# Fitting a helical minibinder to a bacterial EndoU nuclease domain

An isoleucine sits on a loop of this target, a greasy side chain flanked by a polar asparagine and a charged arginine. The protein is a bacterial EndoU nuclease domain-containing protein from Synechococcaceae cyanobacterium SM2_3_1, and its partner here is a 63-residue, three-helix minibinder. Every structure and outcome below is computed rather than measured.

Target sequence: MDFTLRDGSVEDACQLPQIESLSRNVQADIPDECRCAAAFPRGGKIQPRILDGSRRRNIGWAHIEAKHITGEDPGGDLFAPGTTRAELEQAALSLLEATRVSEPQNIRQVFEDRMVINGKRDRIRVVFLVNTCEVQTIFPVRQE

Starting binder: MSVEEDRRVIEELFAQLEPEDQEGFMIVLRSRYKELKKLGERGELREVRRMLESNIRMLKQDF

That isoleucine is target I107, which the starting binder meets with helices 2 and 3. Helix 2 also reaches target L16, L22, I30 and F40, while the binder's tail lies by target K67 and F139. Each variant is made from the current lead, initially this design, and compared with it.

## 1. What does L29K do in helix 2?

L29K scores below the starting design. Binder L29 rests against target L22, whereas the lysine variant cannot be placed reliably on the target. A charged side chain is probably a poor partner for that nonpolar leucine.

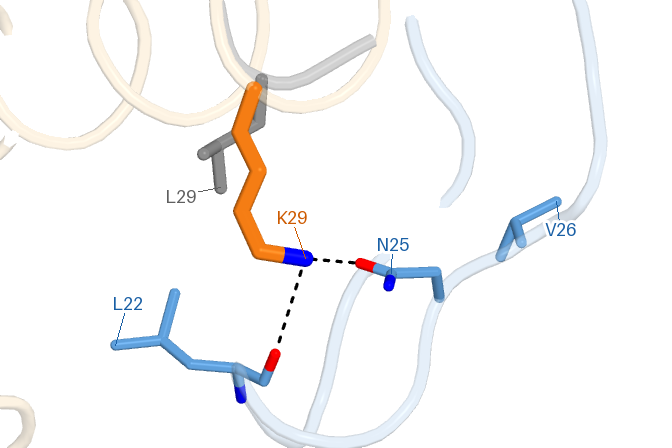
L29K, with the old side chain in gray, the new one in orange and target L22, N25 and V26 in blue. Here and below, any dashes link polar atoms that lie close in one sampled model; only those that persist from model to model count as bonds in the text.

## 2. How does R30Y fare one position along?

The calculation disfavors R30Y. Binder R30 lies against target L16 and I30, and the tyrosine does the same. The mutation trades a flexible, charged side chain for a rigid ring, but the contacts do not explain the drop.

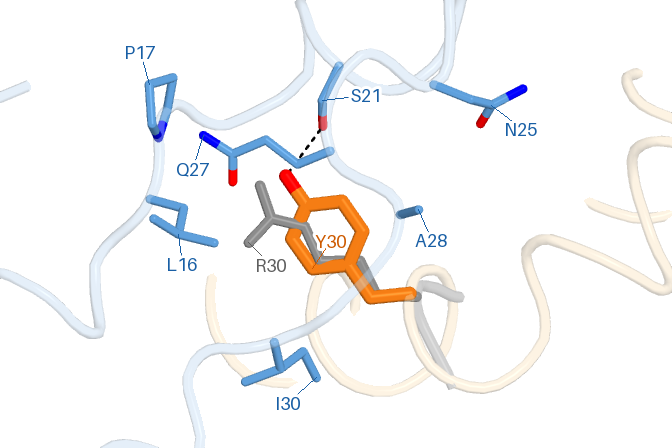
R30Y among target residues including L16, A28 and I30.

## 3. What happens with R30A+N55Y?

R30A+N55Y comes out far behind in the prediction. In the current lead, binder R30 touches target L16 and I30, while N55 in helix 3 sits against target N106 and I107 and hydrogen-bonds to the I107 backbone. The variant has no dependable pose. Tyrosine may crowd that loop, although this pair cannot separate the two effects.

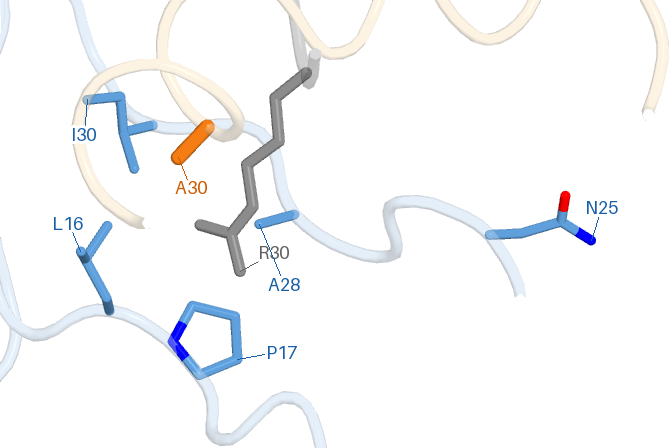
R30A near target L16, A28 and I30.

## 4. What comes of V28T?

V28T is expected to hurt. Binder V28, in helix 2, contacts target Q105 and N106, and with threonine the binder's placement becomes uncertain. Threonine keeps the branched shape but replaces a methyl group with a hydroxyl, which suggests that nonpolar character matters here.

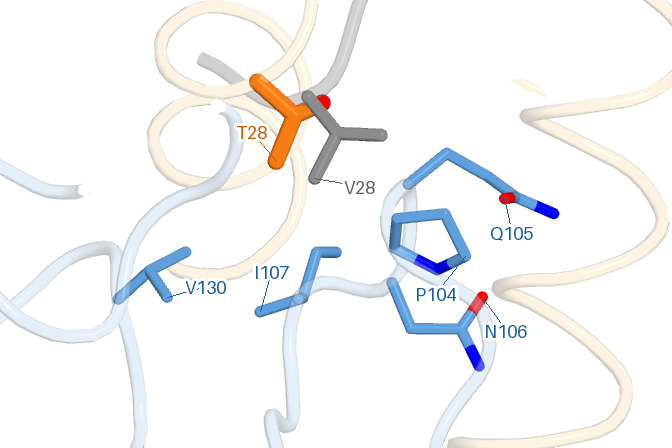
V28T beside target Q105, N106 and I107.

## 5. How does helix 3 take E44F+N55A?

E44F+N55A scores above the starting design and becomes the current lead. Binder E44 only grazes target S23 and V26, whereas F44 settles against target L22. Binder A55 stays in touch with target I107 but gives up the asparagine's backbone hydrogen bond and its N106 contact.

Elsewhere, binder D21 gains a salt bridge to target R108, and binder S54 a hydrogen bond to target N106. Binder S31 loses its hydrogen bond to the target P104 backbone, and binder L59 its packing against R108. A ring beside a leucine and a smaller residue beside the loop are both plausible gains, but neither is tested alone.

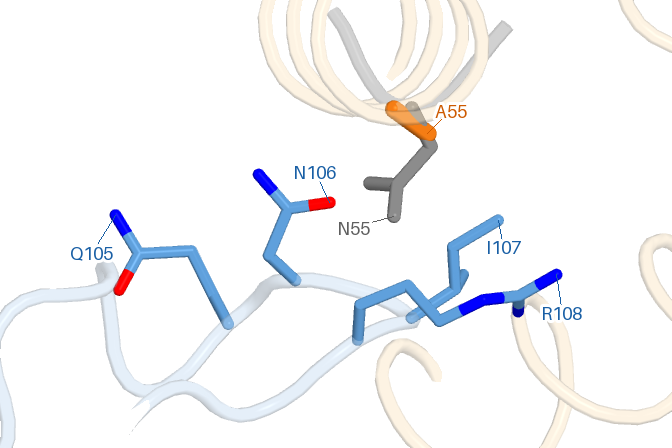
N55A next to target Q105, N106, I107 and R108.

## 6. Does R50K make a difference?

R50K scores about level with the current lead and is not kept. Neither arginine nor lysine holds a lasting target contact from this helix 3 position, and the charge is unchanged, so the interface probably has little to register.

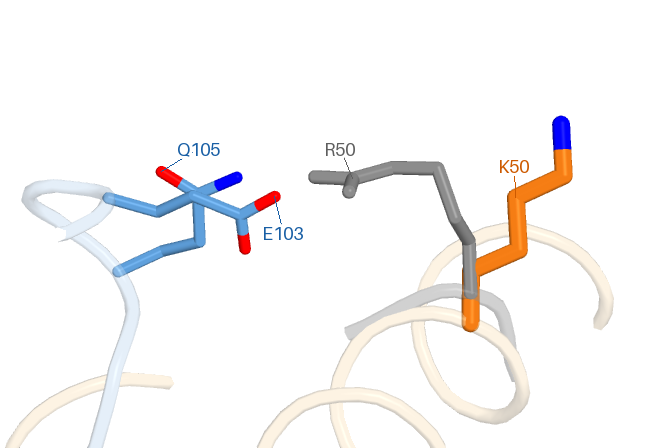
R50K with target E103 and Q105.

## 7. What is the effect of F25L?

F25L is strongly disfavored by the calculation. Binder F25, in helix 2, presses on target I107, and the leucine variant finds no convincing pose. Both side chains are hydrophobic, so the broad, flat ring seems to supply a fit that leucine cannot.

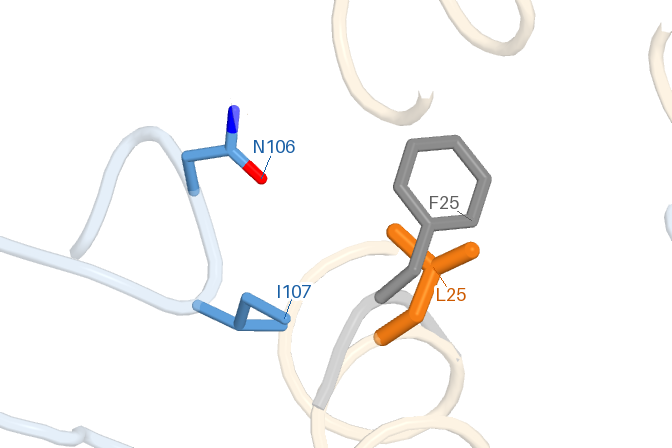
F25L beside target N106 and I107.

## 8. Where does R7N+L59F land?

This pair scores far below the current lead. Binder R7, in helix 1, has no stable target partner at this stage, while L59 in helix 3 touches target I107. The variant's placement is unreliable. A bulky ring clashing at I107 is one reading, but R7N could also contribute.

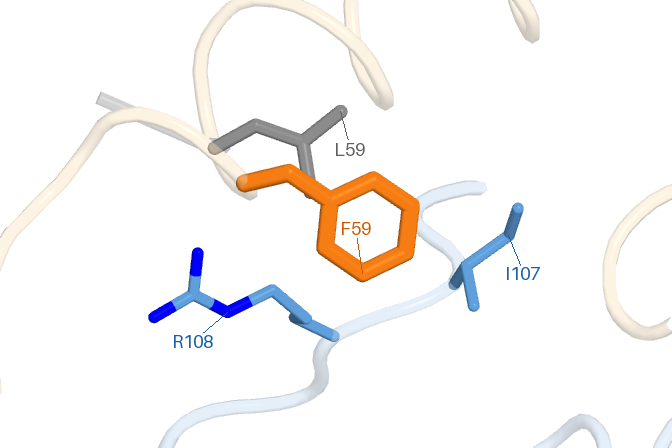
L59F next to target I107 and R108.

## 9. What follows from D21G?

D21G is expected to hurt a great deal. Binder D21, early in helix 2, leans on target I107 and forms the salt bridge to R108. With glycine, no trustworthy pose emerges. Losing the charge pair is a likely cause, and glycine's flexibility may loosen the helix as well.

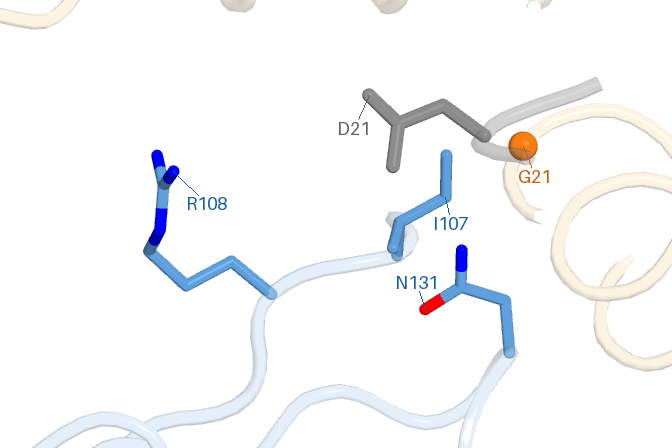
D21G near target I107, R108 and N131.

## 10. How does G24A compare?

G24A comes out ahead in the prediction and joins the current lead. Binder G24, in helix 2, only brushes target I107 and N131, while alanine nestles against both. The added methyl group probably fills a small gap, and alanine also suits a helix better than glycine does.

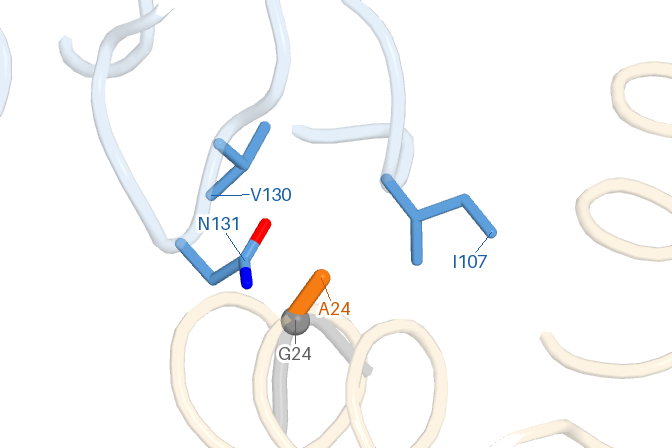
G24A with target I107, V130 and N131.

## 11. What does I27F change?

The calculation favors I27F, and it is carried forward. Binder I27, in helix 2, contacts target L16, I30, F40, V130 and N131. Phenylalanine keeps all but L16, which binder R30 picks up. The ring may fill this largely hydrophobic patch more completely.

Other contacts rearrange too. Binder F14 leaves target I19 and L22 for F3, binder M26 also reaches F3, and binder E20 loses a salt bridge to target R57. The gain therefore need not be purely local.

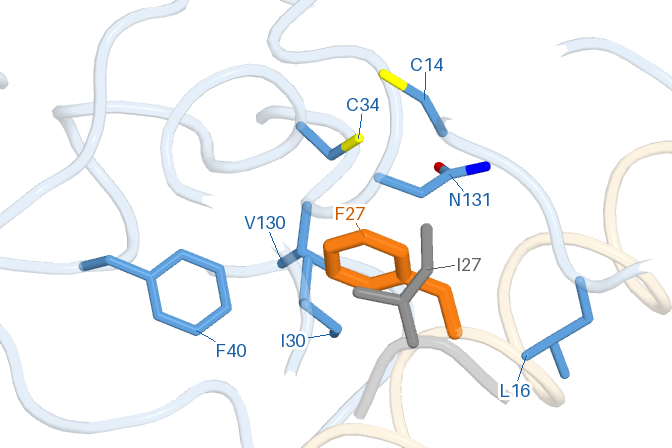
I27F among target L16, I30, F40, V130 and N131.

## 12. What happens with F27I+D62P?

F27I+D62P scores below the current lead. The pose shifts, and the restored isoleucine touches target I30 and N131 but misses F40 and V130. In the binder's tail, proline gives up D62's salt bridge and only skims target K67.

Binder I10 and F14 also leave target F3, while binder E20 regains its bridge to target R57. Given the previous variant, losing the ring is the likelier cause, though this pair alone cannot show it.

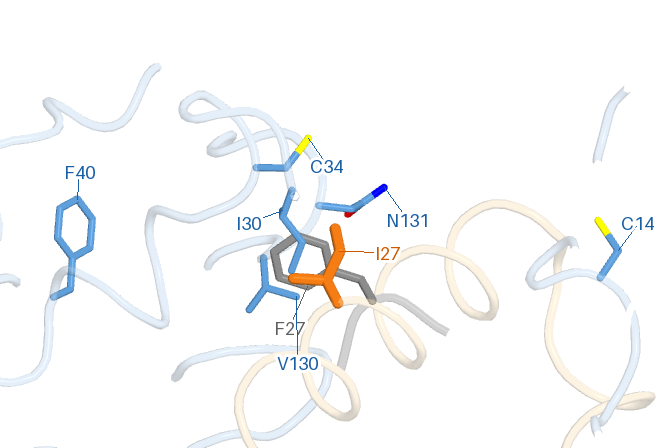
F27I near target I30, F40, V130 and N131.

## 13. How does F14W+R32E fare?

The prediction is about even for F14W+R32E, so the current lead stays. In helix 1, tryptophan loses binder F14's contact with target F3 and finds no steady replacement. In helix 2, E32 touches target Q105 just as R32 does, despite the reversed charge.

As the pose shifts, binder M51 reaches target Q105 and binder S54 hydrogen-bonds to target E103, while binder F27 and L45 lose target F40 and M1, respectively. These changes may offset one another.

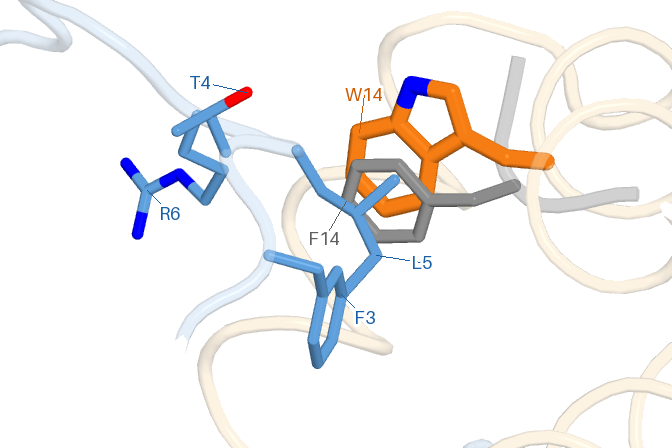
F14W with target F3, T4, L5 and R6.

## 14. What does the calculation make of F27M?

F27M is disfavored. Methionine retains target I30 and N131 but lets go of F40 and V130. The binder shifts, with its I10, F14 and M26 leaving target F3 and its E20 engaging target R57 and N131. This resembles the F27I+D62P pattern and suggests that the patch prefers an aromatic ring to a flexible or branched chain.

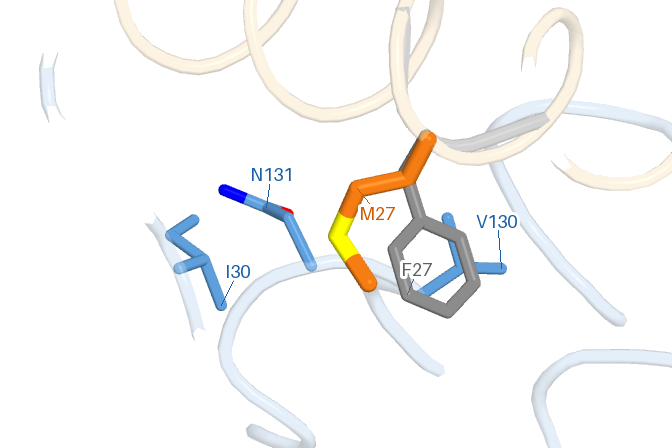
F27M, with the old binder laid onto the new pose, beside target I30, V130 and N131.

## 15. Does F14Y move the prediction?

F14Y scores much like the current lead and is set aside. Tyrosine keeps the contact with target F3 and adds M1, while binder M26 loses F3 and binder L45 loses M1. The hydroxyl appears to be tolerated, with contacts merely redistributed around the target's N-terminus.

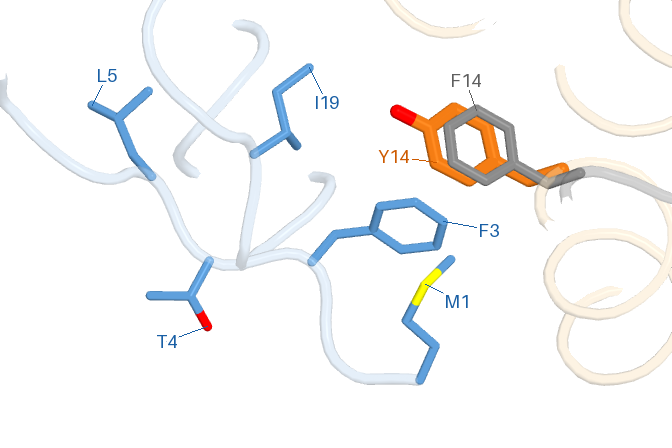
F14Y near target M1, F3 and I19.

## 16. What does D62P do alone?

By itself, D62P is expected to neither help nor hurt, and it is not adopted. The salt bridge to target K67 again dwindles to a glancing touch. Binder E20 gains contact with target R57, and binder M26 loses target F3. The tail's charge pair looks dispensable, which points to F27I as the main cost in variant 12.

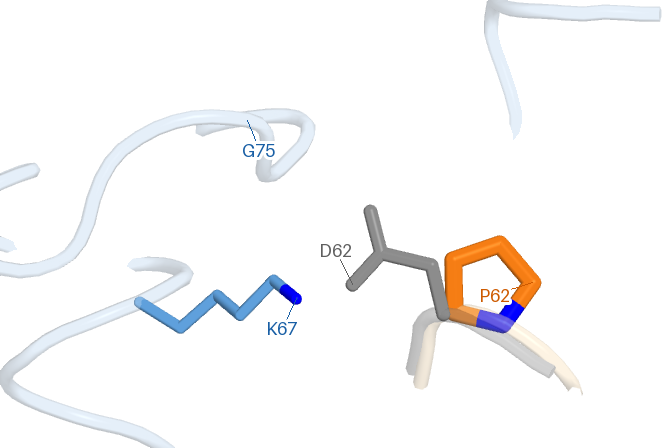
D62P beside target K67 and G75.

## 17. Where does V48L land?

V48L roughly ties with the current lead, which keeps its valine. Binder V48, in helix 3, scarcely reaches target F3, whereas the longer leucine rests against it. Binder E20 also meets target R57. Extra contact does not automatically improve predicted binding.

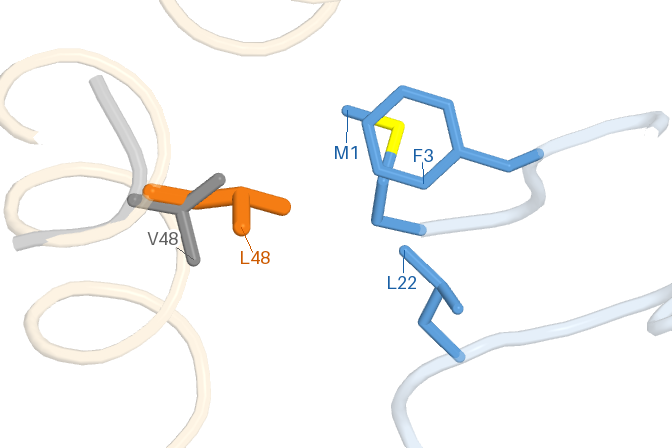
V48L with target M1, F3 and L22.

## 18. What comes of F14I+A55N?

F14I+A55N comes out behind in the prediction. Binder I14 contacts target I19 instead of F3, and binder I10 and M26 lose F3 too. Binder N55 keeps alanine's contact with target I107, adds N106 and hydrogen-bonds to the backbones of Q105 and I107.

Those bonds may not repay the cost of taking an amide out of water, or the retreat from F3 may be responsible. The two mutations cannot be told apart here.

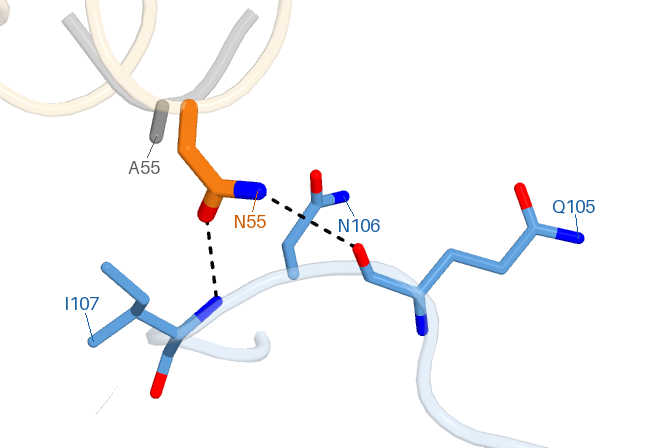
A55N next to target Q105, N106 and I107.

## 19. What does R30A do alone?

R30A leaves the prediction essentially unchanged and is not carried forward. Binder R30 now lies along target L16, V26 and I30 and hydrogen-bonds to the backbones of A28 and D29, while alanine makes only faint contact with I30. The contacts do not explain why so much can go unmissed. The result casts suspicion on N55Y in variant 3, although that variant comes from an earlier design.

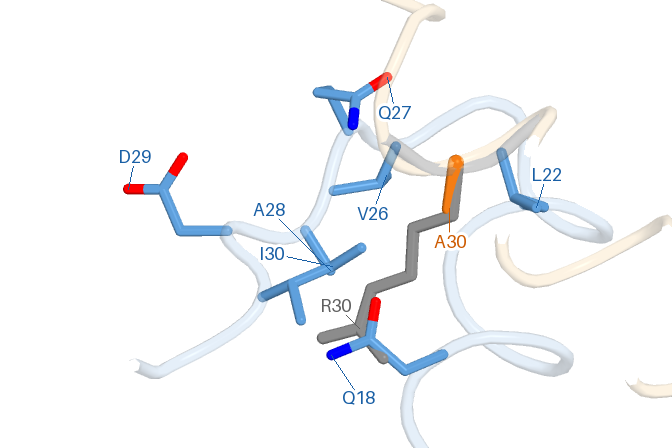
R30A among target V26, A28, D29 and I30.

## What does this target want from a binder?

The best design carries G24A+I27F+E44F+N55A. It scores far above the start, and its interface is predicted with confidence.

Final binder: MSVEEDRRVIEELFAQLEPEDQEAFMFVLRSRYKELKKLGERGFLREVRRMLESAIRMLKQDF

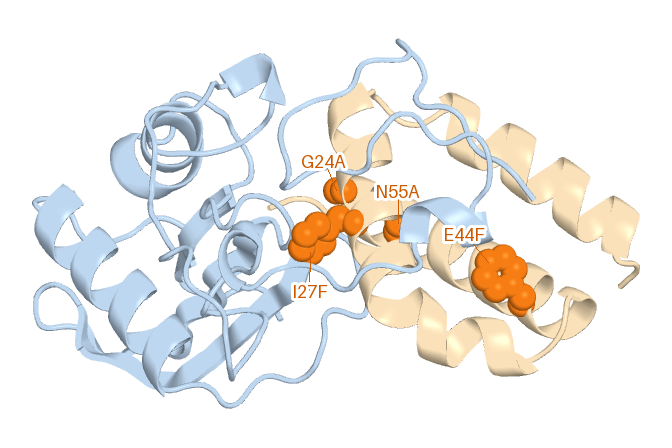
The final complex, with the target in pale blue, the binder in pale orange and the side chains that differ from the start as orange spheres.

The predictions favor a close fit around target I107, supplied by binder A24, F25, V28, A55 and L59. They prefer alanine to glycine at 24, phenylalanine to leucine at 25, and valine to threonine at 28. Beside this cluster, they favor keeping binder D21 paired with target R108.

On the hydrophobic patch of target I30, F40 and V130, phenylalanine at binder position 27 scores above isoleucine and methionine. Near target L22, the favored design offers nonpolar L29 and F44, though F44 and A55 are supported only as a pair.

The calculation discourages lysine at binder position 29, glycine at 21 and tyrosine at 30. Aromatic rings at 55 and 59 are also suspect, but appear only in double mutations. Alanine at 30, tyrosine at 14, leucine at 48, lysine at 50 and proline at 62 are each tolerated without gain. Above all, the predictions reward side chains of well-matched size and shape along the target-facing side of helix 2.